Designing a minibinder against a mycobacterial methyltransferase

The target is ribosomal RNA small subunit methyltransferase G from Mycobacterium bovis.

Target sequence: MSPIEPAASAIFGPRLGLARRYAEALAGPGVERGLVGPREVGRLWDRHLLNCAVIGELLERGDRVVDIGSGAGLPGVPLAIARPDLQVVLLEPLLRRTEFLREMVTDLGVAVEIVRGRAEESWVQDQLGGSDAAVSRAVAALDKLTKWSMPLIRPNGRMLAIKGERAHDEVREHRRVMIASGAVDVRVVTCGANYLRPPATVVFARRGKQIARGSARMASGGTA

Starting binder: MSDEELTFEIILKMMRLVELQAAEGVDEDTMYRIHMLMVAGLNGSREAIATLEREAPKFSPEVRAILEEIIEDLREKLRR

Structure prediction before any mutation:
């Protein structure tokens, strides 16, 4: 038994079969249609599916979760598979990616909402605002991710950004901008310590009661 | 048995439980709920373990037996 199989079973439980079908869709059609690089196929489980699904440890029952820049469905689709109680929205601007996502989730029977748009667009913020959490993986630096995430989540809602070894450095570099954008309780946490070596690394933050939209200027003396 | 070996043994029993519940036709919502309680217990939740104890008598003797083994192992892990 490979070391991946126990971790996948623990994380996906009775929905492991569905997770396997998702991995197969990424490895075949996902590569063919340019959503997944060929180099990533050998690491779909330990770099993508498992790391994405374990962040559910930071989500509560029934949470509405927006996946910013979902791409091939990461982290949103693994989360929806592992946690069918979640209301997952895949936010993705590119038509061909949303077309793939719709075809795939329909074929798999995975219940997600797909929104073609960008986080900074006002109509997206109107439609998705008040979500319990915004999640992301490898789509931008923390300063941009925070600016995109905060308008989509409710006060005290969560931002969960899956990061690599440089997570602490990135927080140090961007903390001031993150706070100015409305983030509080900014931390680096780990998920999946019982299953994964190394565990998944997540930059965690909460949205403060008010988004501090004008406060980004305080350190610089402000203009514009 | 090391803590890592205990965790691995718990996970194997969880895999066995999922298979048995499916074979007995336990509904998906119930299987999911029990699985999430086991995961929470594995992550240190005493409340989840107590809930599993209350749920165990509701299942068939075969499912109950495996679930009770998992509960005892989760308690052992928590004591460490």
């Amino acid at each position: 038994m490979s070391p991946i199989e126990p971790a996948a079973s623990a994380i996906f439980g009775p929905r492991l079969g569905l997770a396997r079908r998702y991995a197969e869709a990424l490895a075949g059609p996902g590569v063919e249609r340019g959503l997944v690089g060929p180099r990533e196929v050998g690491r779909l489980w330990d770099r993508h599916l498992l790391n994405c699904a374990v962040i559910g440890e930071l989500l509560e029952r029934g949470d509405r979760v927006v996946d910013i820049g979902s791409g091939a469905g990461l982290p949103g689709v693994p989360l929806a598979i592992a946690r069918p109680d979640l209301q997952v929205v895949l936010l993705e601007p590119l038509l061909r990616r949303t077309e793939f996502l719709r075809e795939m989730v329909t074929d798999l029977g995975v219940a997600v909402e797909i929104v073609r748009g960008r986080a900074e667009e006002s109509w997206v913020q109107d439609q998705l605002g008040g979500s319990d959490a915004a999640v992301s993986r490898a789509v931008a630096a923390l300063d941009k991710l925070t600016k995109w995430s905060m308008p989509l989540i409710r006060p005290n809602g969560r931002m969960l950004a899956i990061k690599g070894e440089r997570a602490h450095d990135e927080v140090r570099e961007h903390r001031r901008v993150m706070i100015a954008s409305g983030a509080v309780d900014v931390r680096v946490v780990t998920c999946g310590a019982n299953y994964l070596r190394p565990p998944a690394t997540v930059v965690f933050a909460r949205r403060g009661k008010q988004i501090a939209r004008g406060s980004a200027r305080m350190a610089s003396g402000g203009t514009a | 048995m090391s803590d890592e070996e205990l965790t691995f043994e718990i996970i194997l029993k969880m895999m066995r439980l999922v298979e048995l519940q499916a074979a007995e036709g336990v509904d998906e919502d119930t299987m999911y709920r029990i699985h999430m309680l086991m995961v929470a217990g594995l992550n240190g939740s005493r409340e989840a373990i107590a809930t599993l104890e209350r749920e165990a008598p509701k299942f068939s003797p075969e499912v109950r037996a495996i679930l009770e083994e998992i509960i005892e192992d989760l308690r052992e892990k928590l004591r460490r």

All structures and outcomes here are computed predictions, unconfirmed by experiment.

Q: Binder V18, in helix 1, rests against target G13 and P14. Is the V18→N mutant predicted to bind more tightly than the starting design, our first baseline?

A: No, about as tightly, so the baseline stays. Asparagine only grazes target S9, G13 and P14, suggesting that the valine's packing contributes little.

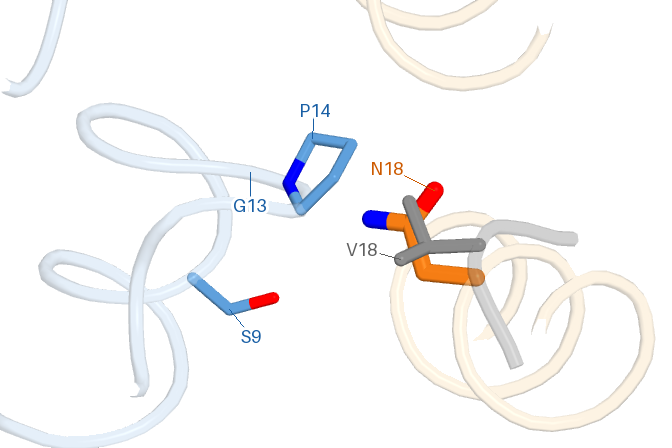
V18→N beside target S9, G13 and P14, with the old side chain gray, the new one orange and target residues blue. Only one of the repeated predictions is pictured each time, with dashes for its possible hydrogen bonds; the text follows the consensus of the predictions, so the two can differ.

Q: Binder I11 (helix 1) touches target P6, A10 and Y195, M31 (helix 2) touches target P14, and K77 (helix 4) hydrogen-bonds to target N194. Does I11→Q/M31→V/K77→A gain affinity?

A: No, predicted affinity falls, and the mutant is dropped. Glutamine trades target P6 for a hydrogen bond to the N194 backbone, valine keeps target P14, and alanine makes no lasting contact. Putting a polar group in a greasy patch may be costly, but the three effects cannot be separated.

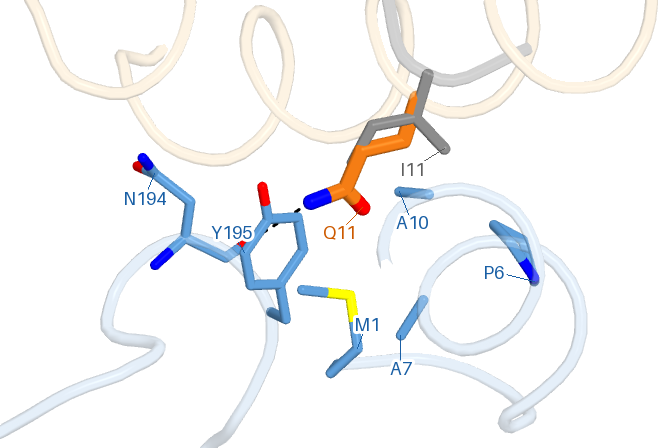
I11→Q near target P6, A10, N194 and Y195.

Q: Binder T7 (helix 1) lies against target N194, while V39 (helix 2) scarcely reaches target A10 and Y195. I need a binder at least as good as the baseline. Does T7→I/V39→R clear that bar?

A: Yes, it is predicted to surpass it by far, and becomes the baseline. Isoleucine keeps the same contact, while arginine lies against target I11 and hydrogen-bonds to its backbone and to target Y195. Arginine's long reach and polar tip are the likelier explanation, though both substitutions arrive together.

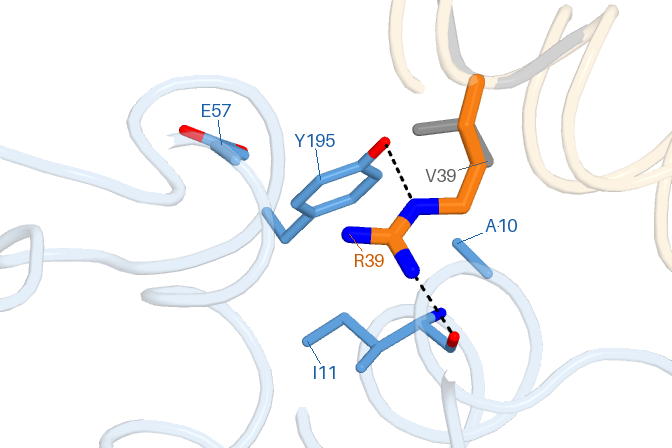
V39→R among target A10, I11, E57 and Y195.

Q: In helix 2, binder M31 touches target P14 and N43 hydrogen-bonds to target N194. Does M31→Q/N43→R bind more tightly than the baseline?

A: Yes, predicted binding is tighter, and both substitutions carry forward. Glutamine still meets target P14, and arginine settles against target E57. A positive charge near that glutamate might help, although no salt bridge appears.

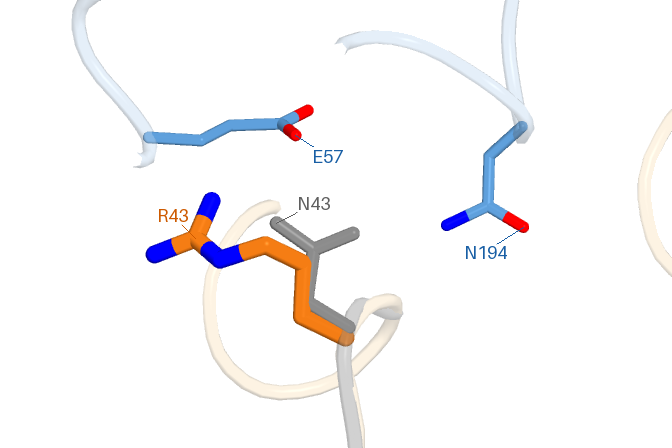
N43→R with target E57 and N194.

Q: Binder L12 (helix 1) touches target P6, and Y32 (helix 2) leans on target P84 and hydrogen-bonds to target D85. Is L12→K/Y32→K a gain-of-affinity pair?

A: No, predicted affinity drops sharply, and the baseline stays. The binder can no longer be placed reliably. Replacing two packing side chains with charged ones plausibly weakens the interface, but either could be responsible.

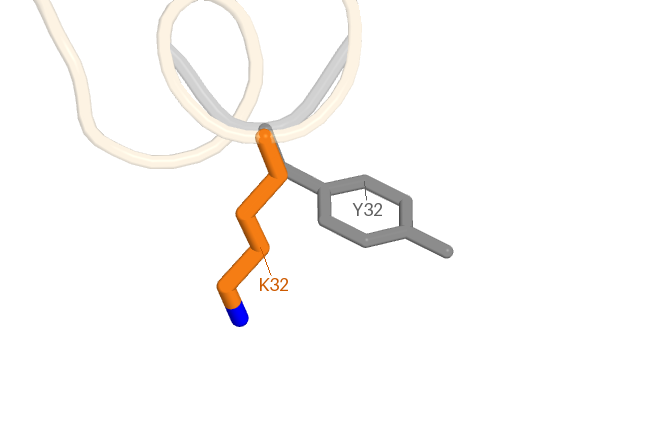
Y32→K, with the old binder laid onto the new pose.

Q: Binder R39 hydrogen-bonds to target I11 and Y195, and R43 touches target E57. Does R39→V/R43→M at least equal the baseline?

A: No, it is predicted to fall far short and is discarded. Methionine retains the contact with target E57, but valine only brushes target A10 and Y195. The lost hydrogen bonds again point toward binder R39.

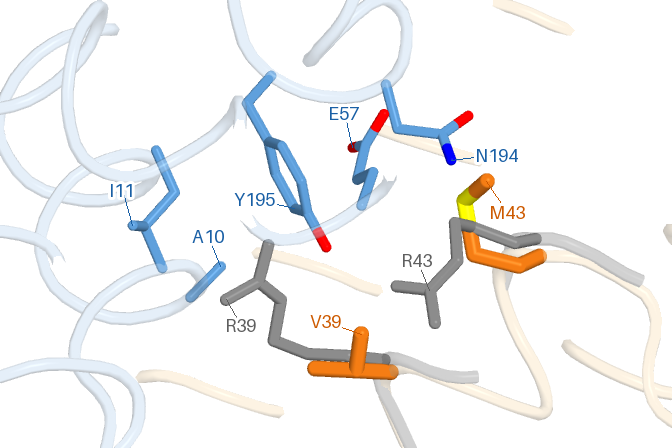
R39→V/R43→M near target A10, I11, E57 and Y195.

Q: Binder Y32 engages target P84 and D85. Does Y32→W bind more tightly than the baseline?

A: No, predicted binding is about as tight, so tyrosine stays. Tryptophan spreads across target R83, P84 and D85 and hydrogen-bonds to the target A82 backbone, perhaps just compensating for the bond tyrosine made.

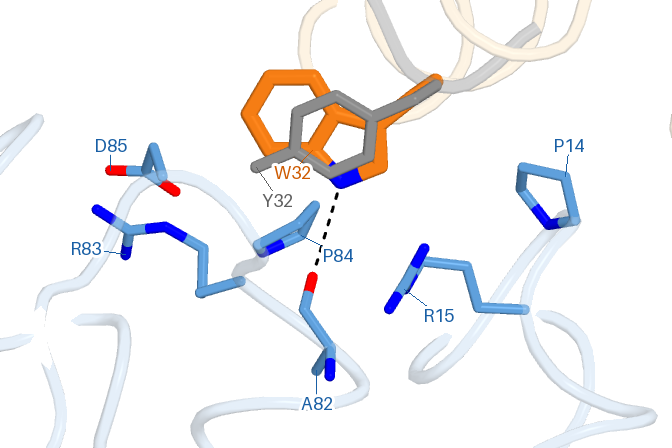
Y32→W beside target A82, R83, P84 and D85.

Q: Binder Q31 sits against target P14. Is Q31→I a gain-of-affinity substitution?

A: No, predicted affinity is essentially unchanged, and glutamine remains. Isoleucine reaches the same proline, as methionine and valine do, so this contact seems undemanding.

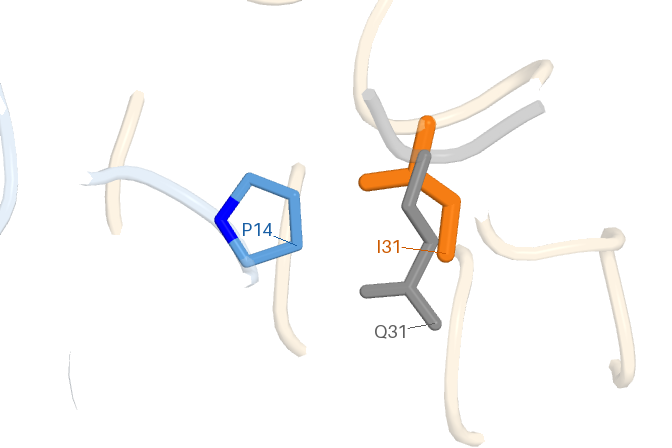
Q31→I next to target P14.

Q: Binder V18 touches target G13, M36 (helix 2) skims target A82 and R83, and R43 meets target E57. Is V18→T/M36→Q/R43→K at least as good as the baseline?

A: Yes, it is predicted to match the baseline, without replacing it. Threonine and glutamine make only glancing contacts. Lysine forms a salt bridge with target E57, yet nothing is gained overall, hinting that charge pairing here is worth little.

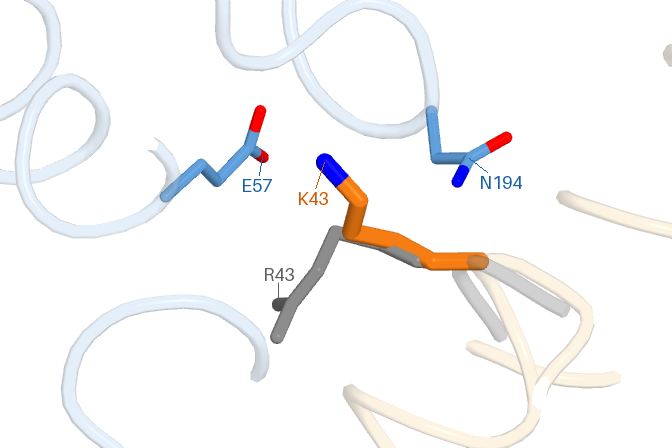
R43→K with target E57 and N194.

Q: Binder F8 (helix 1) touches target P6, binder I11 touches target P6, A10 and Y195, and R39 hydrogen-bonds to target I11 and Y195. Does F8→L/I11→F/R39→P bind more tightly?

A: No, predicted binding is weaker, and the baseline holds. Leucine keeps target P6 and phenylalanine adds target A7, but proline loses arginine's hydrogen bonds. That loss, along with proline's tendency to disrupt helices, is a likely cause.

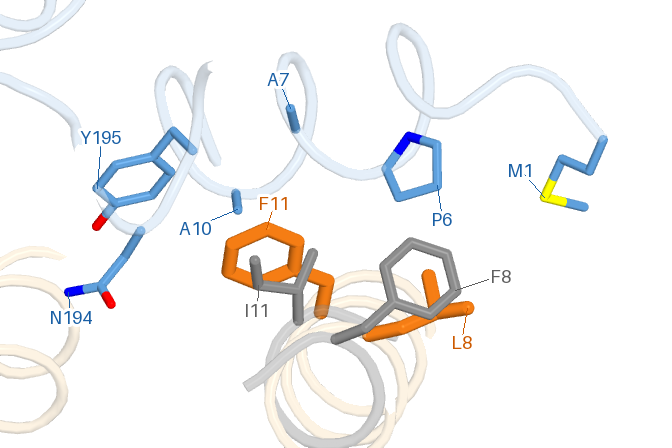
F8→L/I11→F near target P6, A7, A10 and Y195.

Q: Binder M15 (helix 1) touches target S9. Binder H35 (helix 2) nestles against target A10, G13 and P14, hydrogen-bonding to the A10 backbone. Does M15→A/H35→W gain affinity?

A: No, predicted affinity falls steeply, and neither substitution is kept. Alanine hardly reaches target S9. Tryptophan preserves the hydrogen bond but lies along target I11 through P14, while binder I11 and M14 lose target A10. The large ring may crowd the interface, or methionine's packing may be missed.

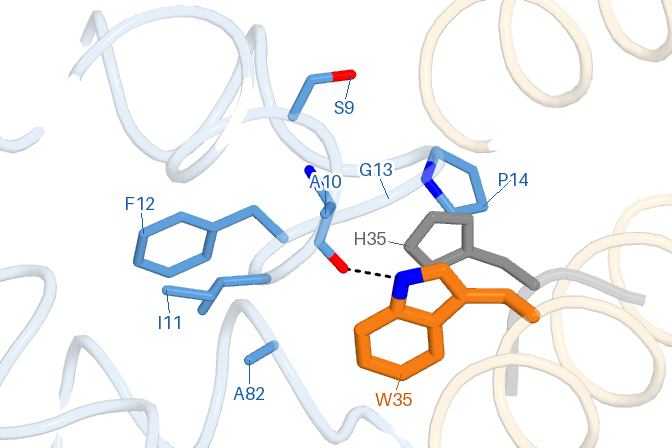
H35→W beside target A10, I11, F12, G13 and P14.

Q: Binder D3 (helix 1) and A65 (helix 4) have no consistent target partner, while binder I11 touches target P6, A10 and Y195. Does D3→E/I11→F/A65→S meet the baseline's standard?

A: Yes, it is a predicted match, and the baseline is retained. Glutamate and serine remain unengaged, and phenylalanine again adds target A7. The ring appears tolerable here, which casts more suspicion on the earlier proline.

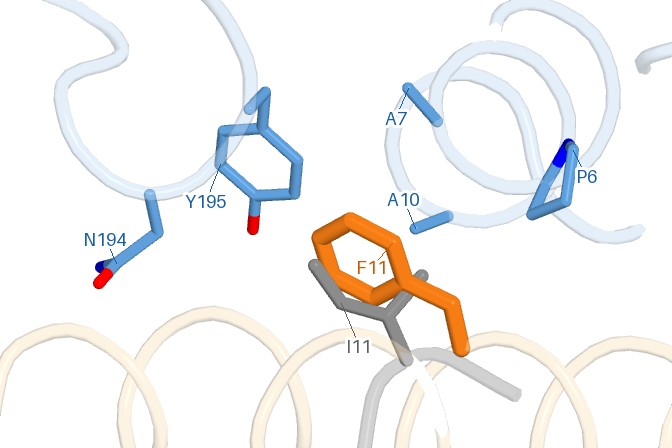
I11→F among target P6, A7, A10 and Y195.

Q: Binder V18 touches target G13, and R39 hydrogen-bonds to target I11 and Y195. Binder L42 (helix 2) rests on target N194 and Y195, its backbone hydrogen-bonding to the former. Does V18→E/R39→M/L42→H bind more tightly?

A: No, it is predicted to bind far less tightly and is set aside. No dependable arrangement of the complex emerges. Methionine cannot reproduce arginine's hydrogen bonds, and the other substitutions replace hydrophobic side chains with polar ones, so all three could contribute.

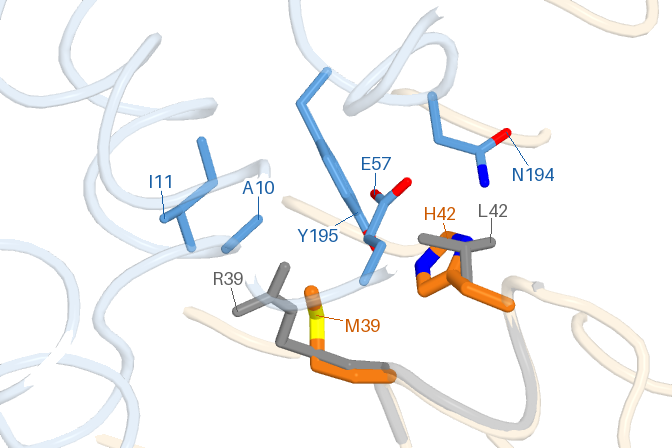
R39→M/L42→H with target A10, I11, N194 and Y195.

Q: Binder Y32 still touches target P84 and hydrogen-bonds to target D85. Is Y32→Q a gain-of-affinity substitution?

A: No, predicted affinity is about the same, so tyrosine stays. Like tryptophan, glutamine touches target P84 and hydrogen-bonds to the target A82 backbone. Packing plus a hydrogen bond seems sufficient, even without a ring.

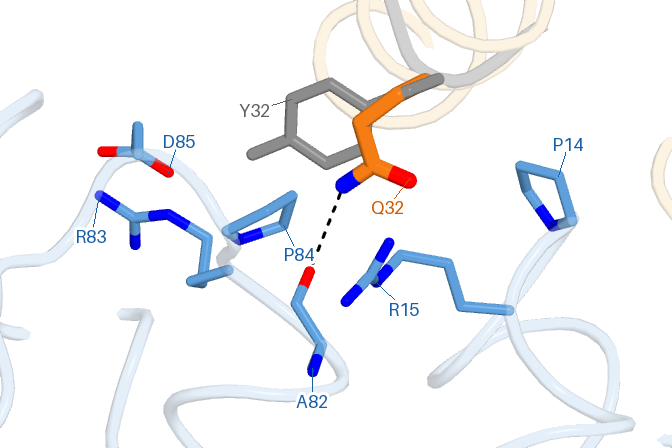
Y32→Q beside target A82, R83, P84 and D85.

Q: Binder I7 touches target N194, binder I11 touches target P6, A10 and Y195, and R43 meets target E57. Does I7→T/I11→L/R43→D clear the baseline's bar?

A: Yes, it is predicted to surpass it slightly, and becomes the baseline. Threonine keeps target N194, and leucine rests on target Y195. Aspartate hydrogen-bonds to target N194, as binder K77 does once more. Those bonds may offset the like charge of nearby target E57, though no substitution is isolated. The earlier large gain evidently survives without binder I7.

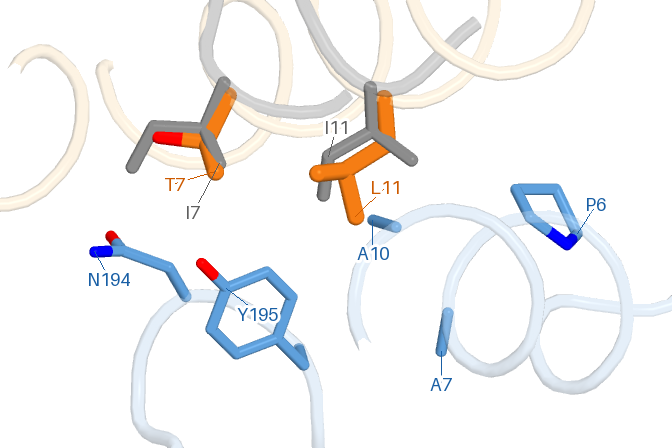
I7→T/I11→L near target P6, A10, N194 and Y195.

Q: Binder H35 hydrogen-bonds to the target A10 backbone and touches target A10, G13 and P14. Does H35→N bind more tightly than the baseline?

A: Yes, predicted binding is slightly tighter, and asparagine carries forward. It keeps the hydrogen bond but gives up histidine's packing, while binder L11 gains target P6 and binder R39 settles against target I11. A smaller side chain may let its neighbors fit closer, consistent with the setback in the mutant carrying tryptophan here.

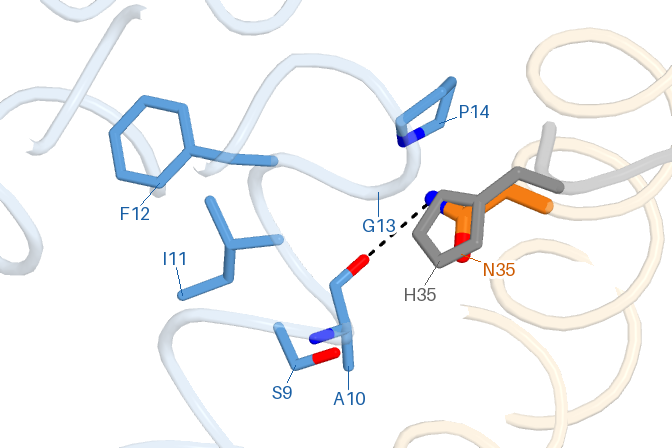
H35→N beside target A10, I11, G13 and P14.

Q: Binder L11 touches target P6 and Y195, and L12 touches target M1 and P6. Does L11→F/L12→F gain affinity?

A: No, predicted affinity is greatly reduced, and both leucines stay. The rings keep those contacts, and binder F11 adds target A7, A10 and N194. However, binder T7 loses target N194, and binder F8 and M15 lose target P6. Since F11 was tolerated earlier, the second ring or the combined bulk may displace helix 1.

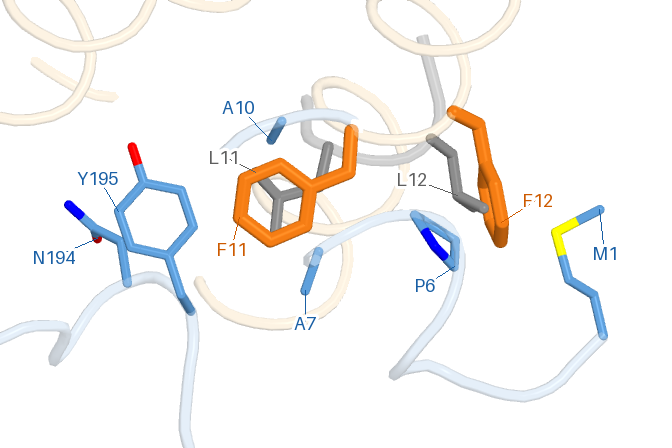
L11→F/L12→F among target M1, P6, A7, A10, N194 and Y195.

The best design carries I11→L/M31→Q/H35→N/V39→R/N43→D and is predicted to bind far better than the start, with a confidently modelled interface.

Final binder: MSDEELTFEILLKMMRLVELQAAEGVDEDTQYRINMLMRAGLDGSREAIATLEREAPKFSPEVRAILEEIIEDLREKLRR

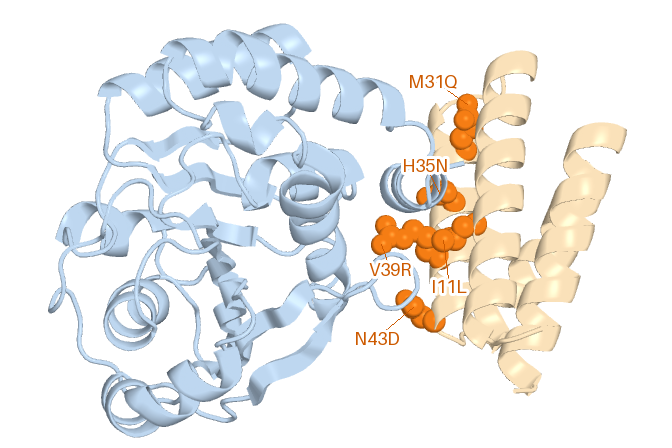
The final complex, with the target pale blue, the binder pale orange and side chains that differ from the start as orange spheres.

On binder helix 2, the predictions most strongly favor arginine at 39, reaching the target I11 backbone and target Y195. It is never changed alone, but every mutant that removes it fares worse. They also favor a compact hydrogen-bonding residue at 35 for the target A10 backbone. Position 32 accepts tyrosine, tryptophan or glutamine, each combining packing with a hydrogen bond. Binder L42 and D43 engage target N194, and position 43 need not be positive despite nearby target E57. Position 31 looks permissive.

On binder helix 1, the favored design lays hydrophobic F8, L11, L12 and M15 around target P6, while position 18 tolerates small polar residues. The combinations to avoid, according to the predictions, are lysines at 12 and 32, phenylalanines at both 11 and 12, and alanine at 15 with tryptophan at 35, along with any that give up the arginine at 39.